# Changing a nanobody against a KTSC domain-containing protein

The target is a KTSC domain-containing protein from the Bacteroidota/Chlorobiota group.

Target sequence: MSKEVDSYKLGNIQVIISETDDPNKFNVDCNDGTYHSEFTVRKYEYENYKRHMNQKIKNGYKAQYEEESGDSDNA

Starting nanobody, numbered sequentially along the chain: QVQLVESGGGLVQPGGSLRLSCAASGSTFSNNVRGWYRQAPGKQRELVAHILSDGTTRYADSVKGRFTISRDNAKNTVYLQMNSLKPEDTAVYYCNEAPVVMRLGMKFWSIDSASWGQGTQVTVSS

This is the structural model for those sequences.
Amino acid sequence: MSKEVDSYKLGNIQVIISETDDPNKFNVDCNDGTYHSEFTVRKYEYENYKRHMNQKIKNGYKAQYEEESGDSDNA
Amino acid sequence: QVQLVESGGGLVQPGGSLRLSCAASGSTFSNNVRGWYRQAPGKQRELVAHILSDGTTRYADSVKGRFTISRDNAKNTVYLQMNSLKPEDTAVYYCNEAPVVMRLGMKFWSIDSASWGQGTQVTVSS
């Protein structure tokens, strides 16, 4: 793992922010015990728009679980 | 179905090097994560390194700076170059592959749905 910059929880989701070989990007690693997720973010976005990044993470996990839940009959 | 075959394990002295290979055959996922895990006797299997289809890598803290994961797409093979080996690196090393799905621009995978190789023994002993 590259040098860790930050580590925190969003509910049950463990989030770890680490450096990459690109000096302008961080790696974001998420794990809620069931699903892993990983993406990069520009350092500028992490430093200035962390709330939006965290909402993206929450929305992504919500979407993953909704797909795994299968047939939702909304009619 | 993908079949994964590890090779390159063996006995090596502390400070030595080994290169593990994981060849994949059969149906592989175009968007995937390929990884190396290890399990020492009496311990849980732990991540050593992984590499995603876009080339993004991650390493366990205990191997950072000593191990390098890489992939050769033409051979459908991932490698683990292990340098400066320590007795603590002694374990069975397994490679795996899991499909990666995209949800709202995020990548997701689960180790529970991964395909696994049979493992290759690495022993670091003086």

All structures and binding effects described here are computed predictions, and none has been measured.

## 1. What do Y59W and W109D do together?

Predicted affinity decreases sharply. In the starting nanobody, Y59 in CDR2 and W109 in CDR3 form backbone hydrogen bonds with target M1 and H36, respectively, and W109 lies against target H36, S37 and E38. Trading that ring for a negative charge near target E38 may be costly, but the variant cannot be placed reliably on the target, and neither change is tested alone.

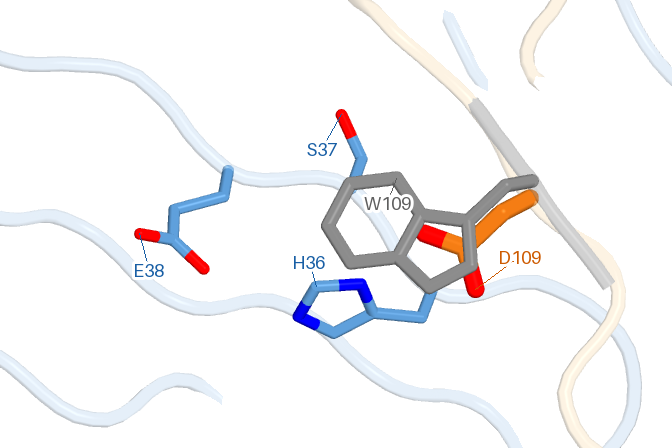
W109D beside target H36, S37 and E38, with the old side chain gray, the new one orange and target residues blue. These views use one predicted model apiece and draw its polar contacts as dashes; the discussion ignores those that don't recur across predictions.

## 2. How does R103F in CDR3 fare?

It lowers predicted affinity. Phenylalanine keeps contact with target Q64 and E67 and adds A63 on the same helix, but loses arginine's hydrogen bond to Q64. New contacts elsewhere, including backbone hydrogen bonds from binder L104 and K107, do not rescue the variant.

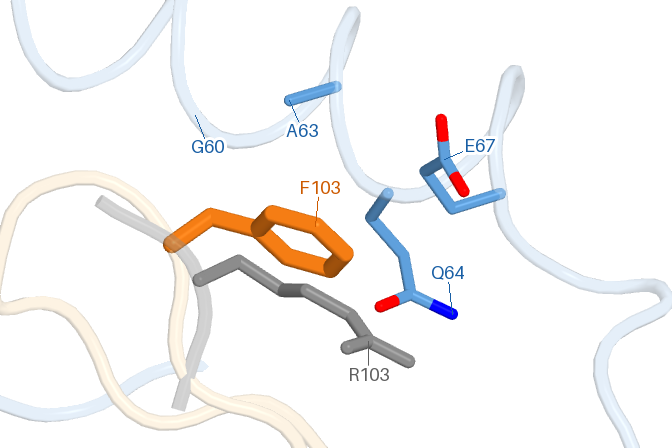
R103F with target G60, A63, Q64 and E67.

## 3. What about R103V at the same position?

Predicted affinity stays about the same, and the starting sequence remains the working design. Valine rests against target A63 and Q64, also without the hydrogen bond. That bond therefore seems dispensable here, and phenylalanine's cost may come from its size or shape.

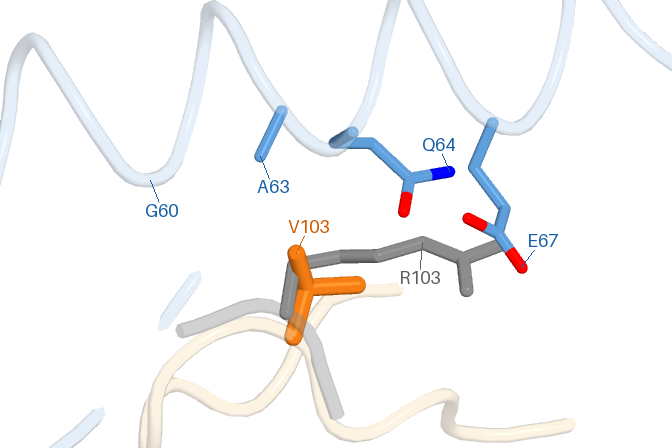
R103V with target G60, A63, Q64 and E67.

## 4. What follows from F108G in CDR3?

There is a large decrease in predicted affinity. F108 nestles between target S37 on a strand and G60, Y61 and Q64 on a helix. Glycine, with no side chain, only grazes target H36 and S37. Backbone hydrogen bonds form elsewhere, but apparently cannot replace the ring's packing.

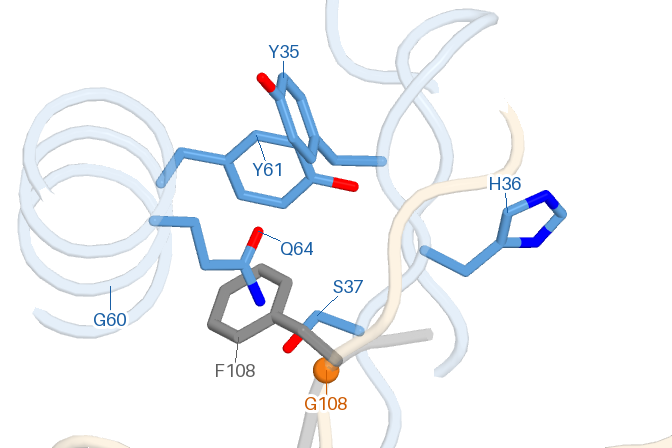
F108G among target Y35, H36, S37, G60, Y61 and Q64.

## 5. How do M106V and K107S affect the design?

Together these CDR3 changes decrease predicted affinity. M106 reaches target F39, K56 and I57, whereas the shorter valine reaches only K56. Serine preserves the backbone hydrogen bond from binder position 107 to target S37. Lost hydrophobic contact is thus the likelier cause, though the changes are not separated.

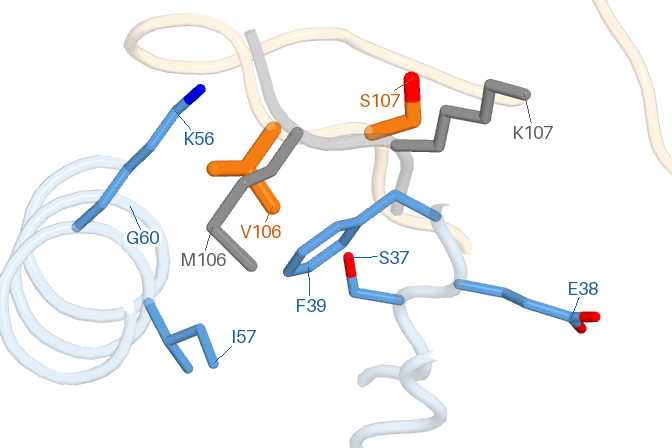
M106V and K107S with target S37, E38, F39, K56, I57 and G60.

## 6. What happens with V101R and S113D in CDR3?

Predicted affinity increases, and both changes enter the working design. Position 101 only brushes target Q64 before and after, while position 113 has no lasting target contact in either form. Elsewhere, binder R58 gains packing against target N27 and E38. The benefit may be indirect, since the changed residues' own contacts do not explain it, and neither can take sole credit.

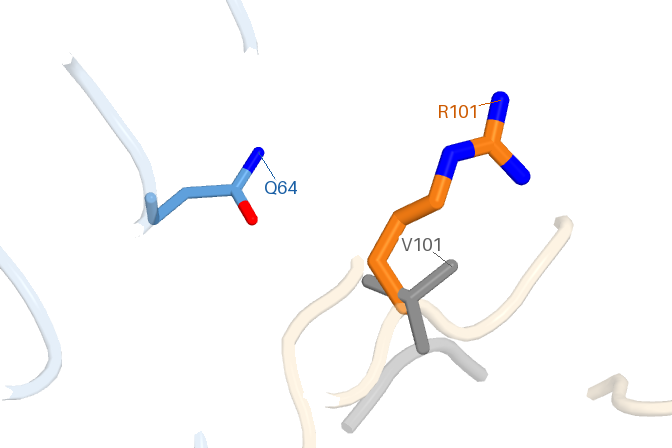
V101R beside target Q64.

## 7. What does R58L do in CDR2?

The change decreases predicted affinity. In the working design, R58 forms salt bridges with target D29 and E38 and a hydrogen bond with target N27. Leucine scarcely reaches D29. A long, positive side chain appears to suit these acidic strands, to which leucine offers neither charge nor a side-chain hydrogen bond.

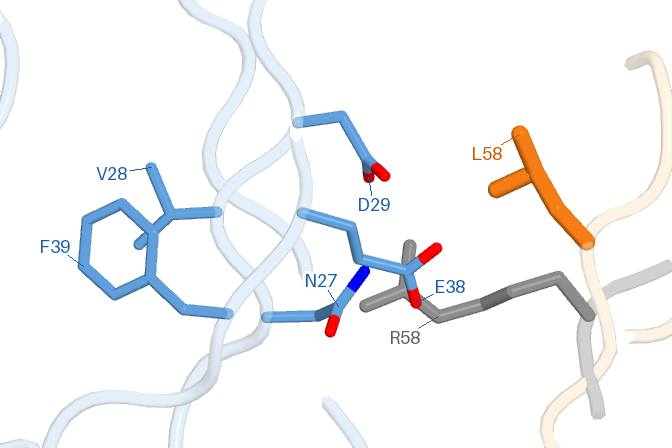
R58L with target N27, V28, D29, E38 and F39.

## 8. How does pairing R58M with F108N turn out?

Predicted affinity falls steeply. Methionine loses the salt bridges and only skims target I16 and D29. Asparagine hydrogen-bonds to target S37 but gives up the ring's packing against target G60, Y61 and Q64. Both losses plausibly contribute, as each position is also sensitive when changed alone.

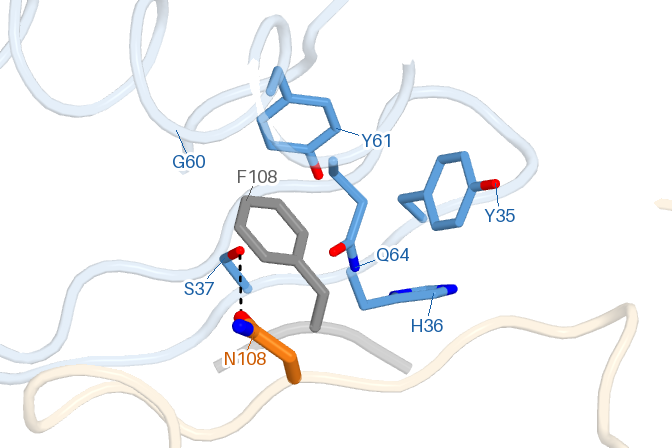
F108N among target Y35, H36, S37, G60, Y61 and Q64.

## 9. What is the effect of R58K with W109N?

The pair lowers predicted affinity. Lysine keeps the salt bridges to target D29 and E38 but loses contact with target N27. Asparagine retains the backbone pairing with target H36 and adds a hydrogen bond there, yet lacks tryptophan's broad packing. Binder H50 also loses its bond to target E38. Preserving charge and backbone pairing seems insufficient, though either change could be responsible.

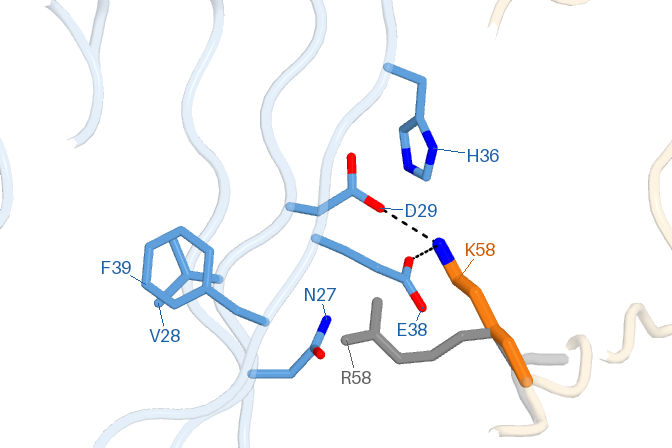
R58K with target N27, V28, D29, H36, E38 and F39.

## 10. How does R58H compare?

Predicted affinity decreases. Histidine makes only glancing contact with target D29 and E38, where arginine forms salt bridges. Shorter and mostly uncharged at neutral pH, it probably lacks both the reach and the charge for this patch.

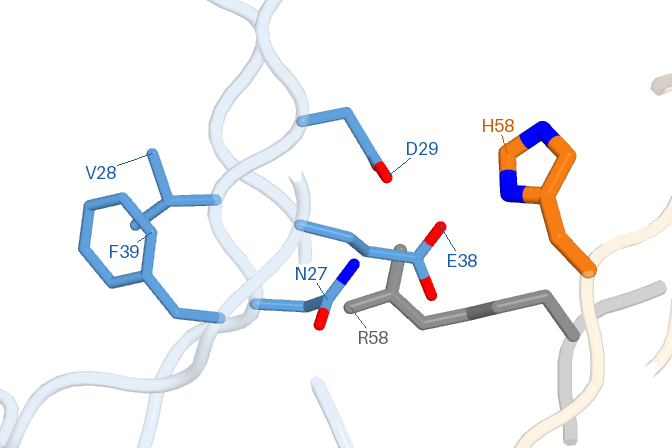
R58H with target N27, V28, D29, E38 and F39.

## 11. What comes of R101P in CDR3?

This variant has lower predicted affinity. Both residues merely graze target Q64, so the contacts offer no explanation. Proline restricts the backbone and removes a positive charge, and either effect might matter.

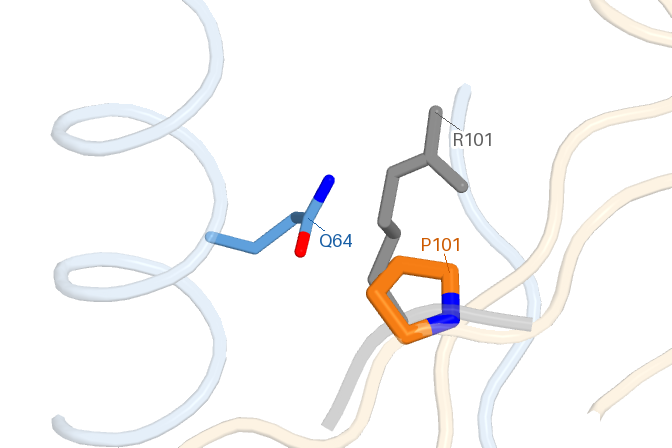
R101P beside target Q64.

## 12. What do R103L and K107N do in combination?

They decrease predicted affinity. Leucine still lies along target A63, Q64 and E67, without the hydrogen bond to Q64. Asparagine keeps the backbone bond to target S37 and adds bonds to the backbone of target E38. Meanwhile, binder R58 loses its salt bridge to that glutamate, so local gains may be offset elsewhere. Neither change can be singled out.

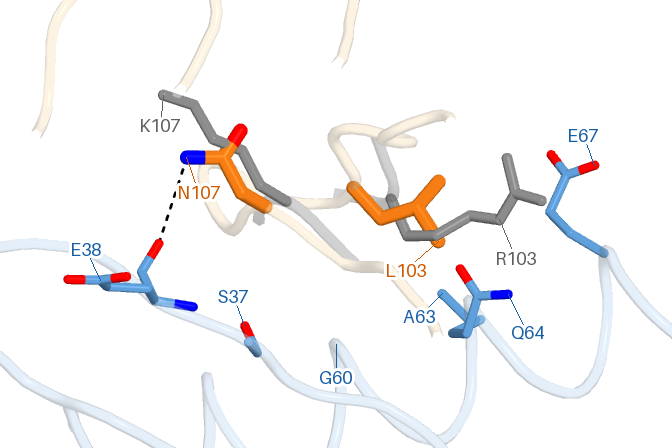
R103L and K107N with target S37, E38, G60, A63, Q64 and E67.

## 13. Where do R58W and L104K lead?

Predicted affinity goes down. Tryptophan makes no sustained target contact, forfeiting arginine's salt bridges and hydrogen bond. In CDR3, L104 rests on target N59 and A63, while lysine rests on G60 and A63. The loss at binder position 58 could account for the result, leaving lysine's own effect unknown.

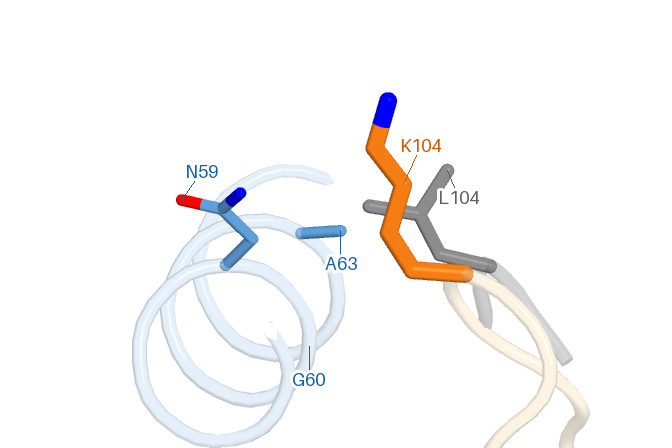
L104K with target N59, G60 and A63.

## 14. What if R58M is combined with K107T?

The result is a decrease in predicted affinity. Threonine keeps the backbone bond to target S37 and adds a hydrogen bond to the backbone of target E38. Methionine, long but neutral, hardly meets target D29 and E38. The missing salt bridges probably outweigh the added bond.

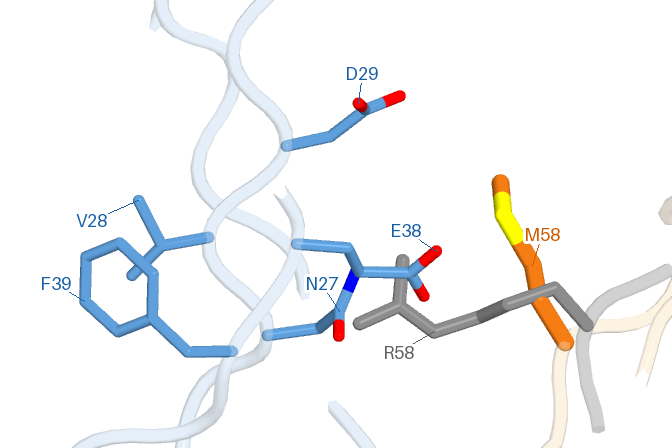
R58M with target N27, V28, D29, E38 and F39.

## 15. How does the charge reversal R103E play out?

It reduces predicted affinity. Glutamate keeps the packing against target A63, Q64 and E67, but loses the bond to Q64 and brings a negative charge close to E67. Since neutral valine is tolerated in the starting design, repulsion is a likelier cause than the lost bond.

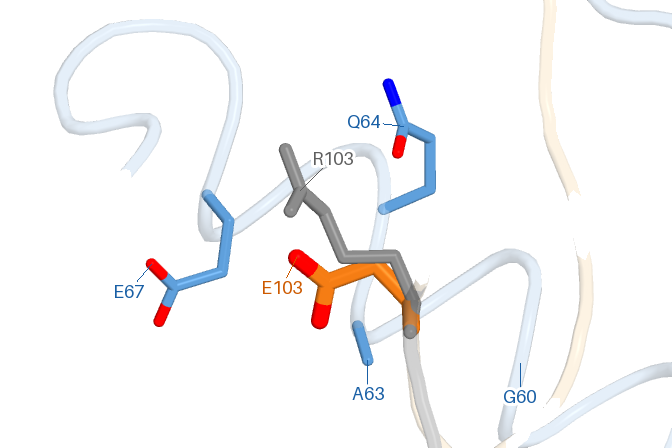
R103E with target G60, A63, Q64 and E67.

## 16. What does L104Y do in CDR3?

Predicted affinity drops. Leucine's contacts with target N59 and A63 give way to tyrosine's with N59 and G60, and binder R58 loses packing against target N27 and E38. The larger ring may shift how the nanobody sits on the target.

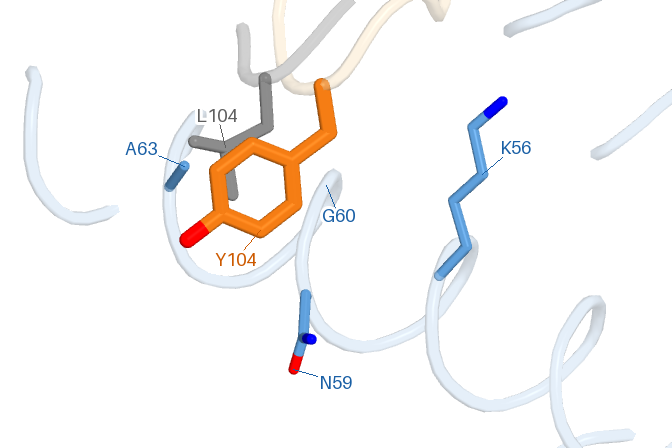
L104Y with target K56, N59, G60 and A63.

## 17. And what about L104F?

Predicted affinity decreases here too. Phenylalanine touches target N59 and A63 as leucine does, but target E38 loses its hydrogen bond with binder H50 and its packing with binder R58. Both aromatic variants thus disturb CDR2 contacts, suggesting that the ring matters more than tyrosine's hydroxyl.

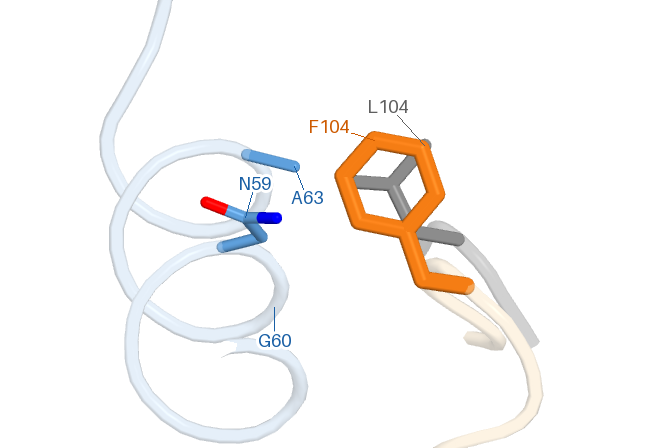
L104F with target N59, G60 and A63.

## 18. How does L52F in CDR2 fare?

Predicted affinity increases, and L52F joins the working design. Leucine hardly reaches target E38, whereas phenylalanine packs against it, plausibly covering the carbon portion of its side chain. Binder K107 gains a backbone hydrogen bond with the same residue and binder D61 meets target M1, although binder L104 loses contact with target A63.

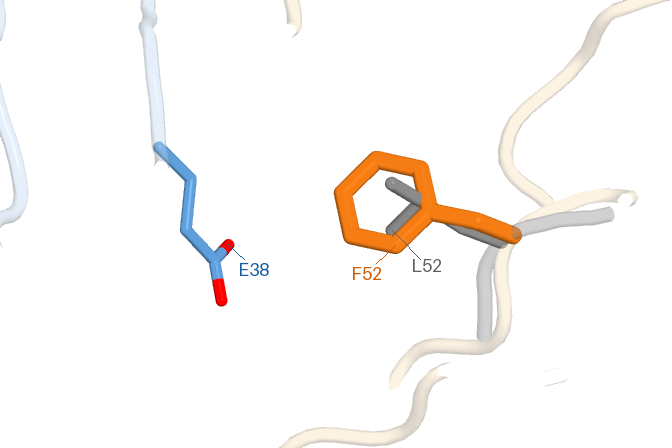
L52F beside target E38.

## 19. What is the effect of F108W?

Predicted affinity decreases greatly. Tryptophan keeps phenylalanine's contacts with target S37, G60, Y61 and Q64 and adds target Y35. However, binder L104, M106 and R58 lose packing against target N59, I57 and E38, respectively. The bigger ring may crowd the site and displace other parts of the binder.

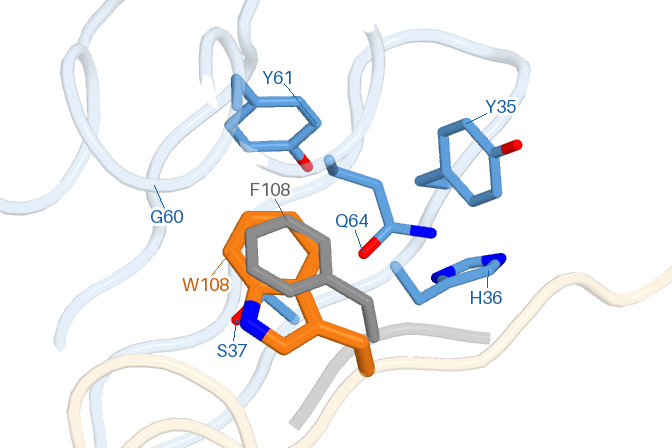
F108W among target Y35, H36, S37, G60, Y61 and Q64.

## What this target wants from a binder

The best design overall carries L52F, V101R and S113D. Its predicted affinity is far higher than that of the starting nanobody, and its interface is modelled with confidence.

Final sequence: QVQLVESGGGLVQPGGSLRLSCAASGSTFSNNVRGWYRQAPGKQRELVAHIFSDGTTRYADSVKGRFTISRDNAKNTVYLQMNSLKPEDTAVYYCNEAPVRMRLGMKFWSIDDASWGQGTQVTVSS

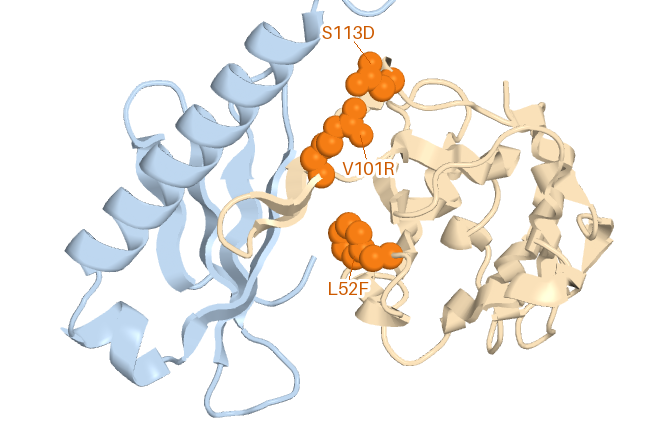
The final complex, with the target pale blue, the binder pale orange and side chains that differ from the start as orange spheres.

The predictions favor a CDR3 that lays well-fitted hydrophobic side chains between the target's strand and helix. Phenylalanine is preferred at binder position 108, where both glycine and tryptophan are very costly. Leucine suits 104 better than the aromatic rings tried. Binder M106, against target F39, K56 and I57, and binder W109, along target H36 to E38, also look worth keeping, though the evidence comes only from paired changes.

In CDR2, the predictions favor arginine at 58, reaching target N27, D29 and E38, and phenylalanine at 52, resting on target E38. They also favor binder R101 and D113 as a pair, despite little direct contact. Binder position 103 accepts arginine or, in the starting design, valine.

The changes to avoid, on these predictions, are removing the positive charge at binder position 58, placing proline at 101, putting glutamate or phenylalanine at 103, adding aromatic bulk at 104, and removing or enlarging the ring at 108.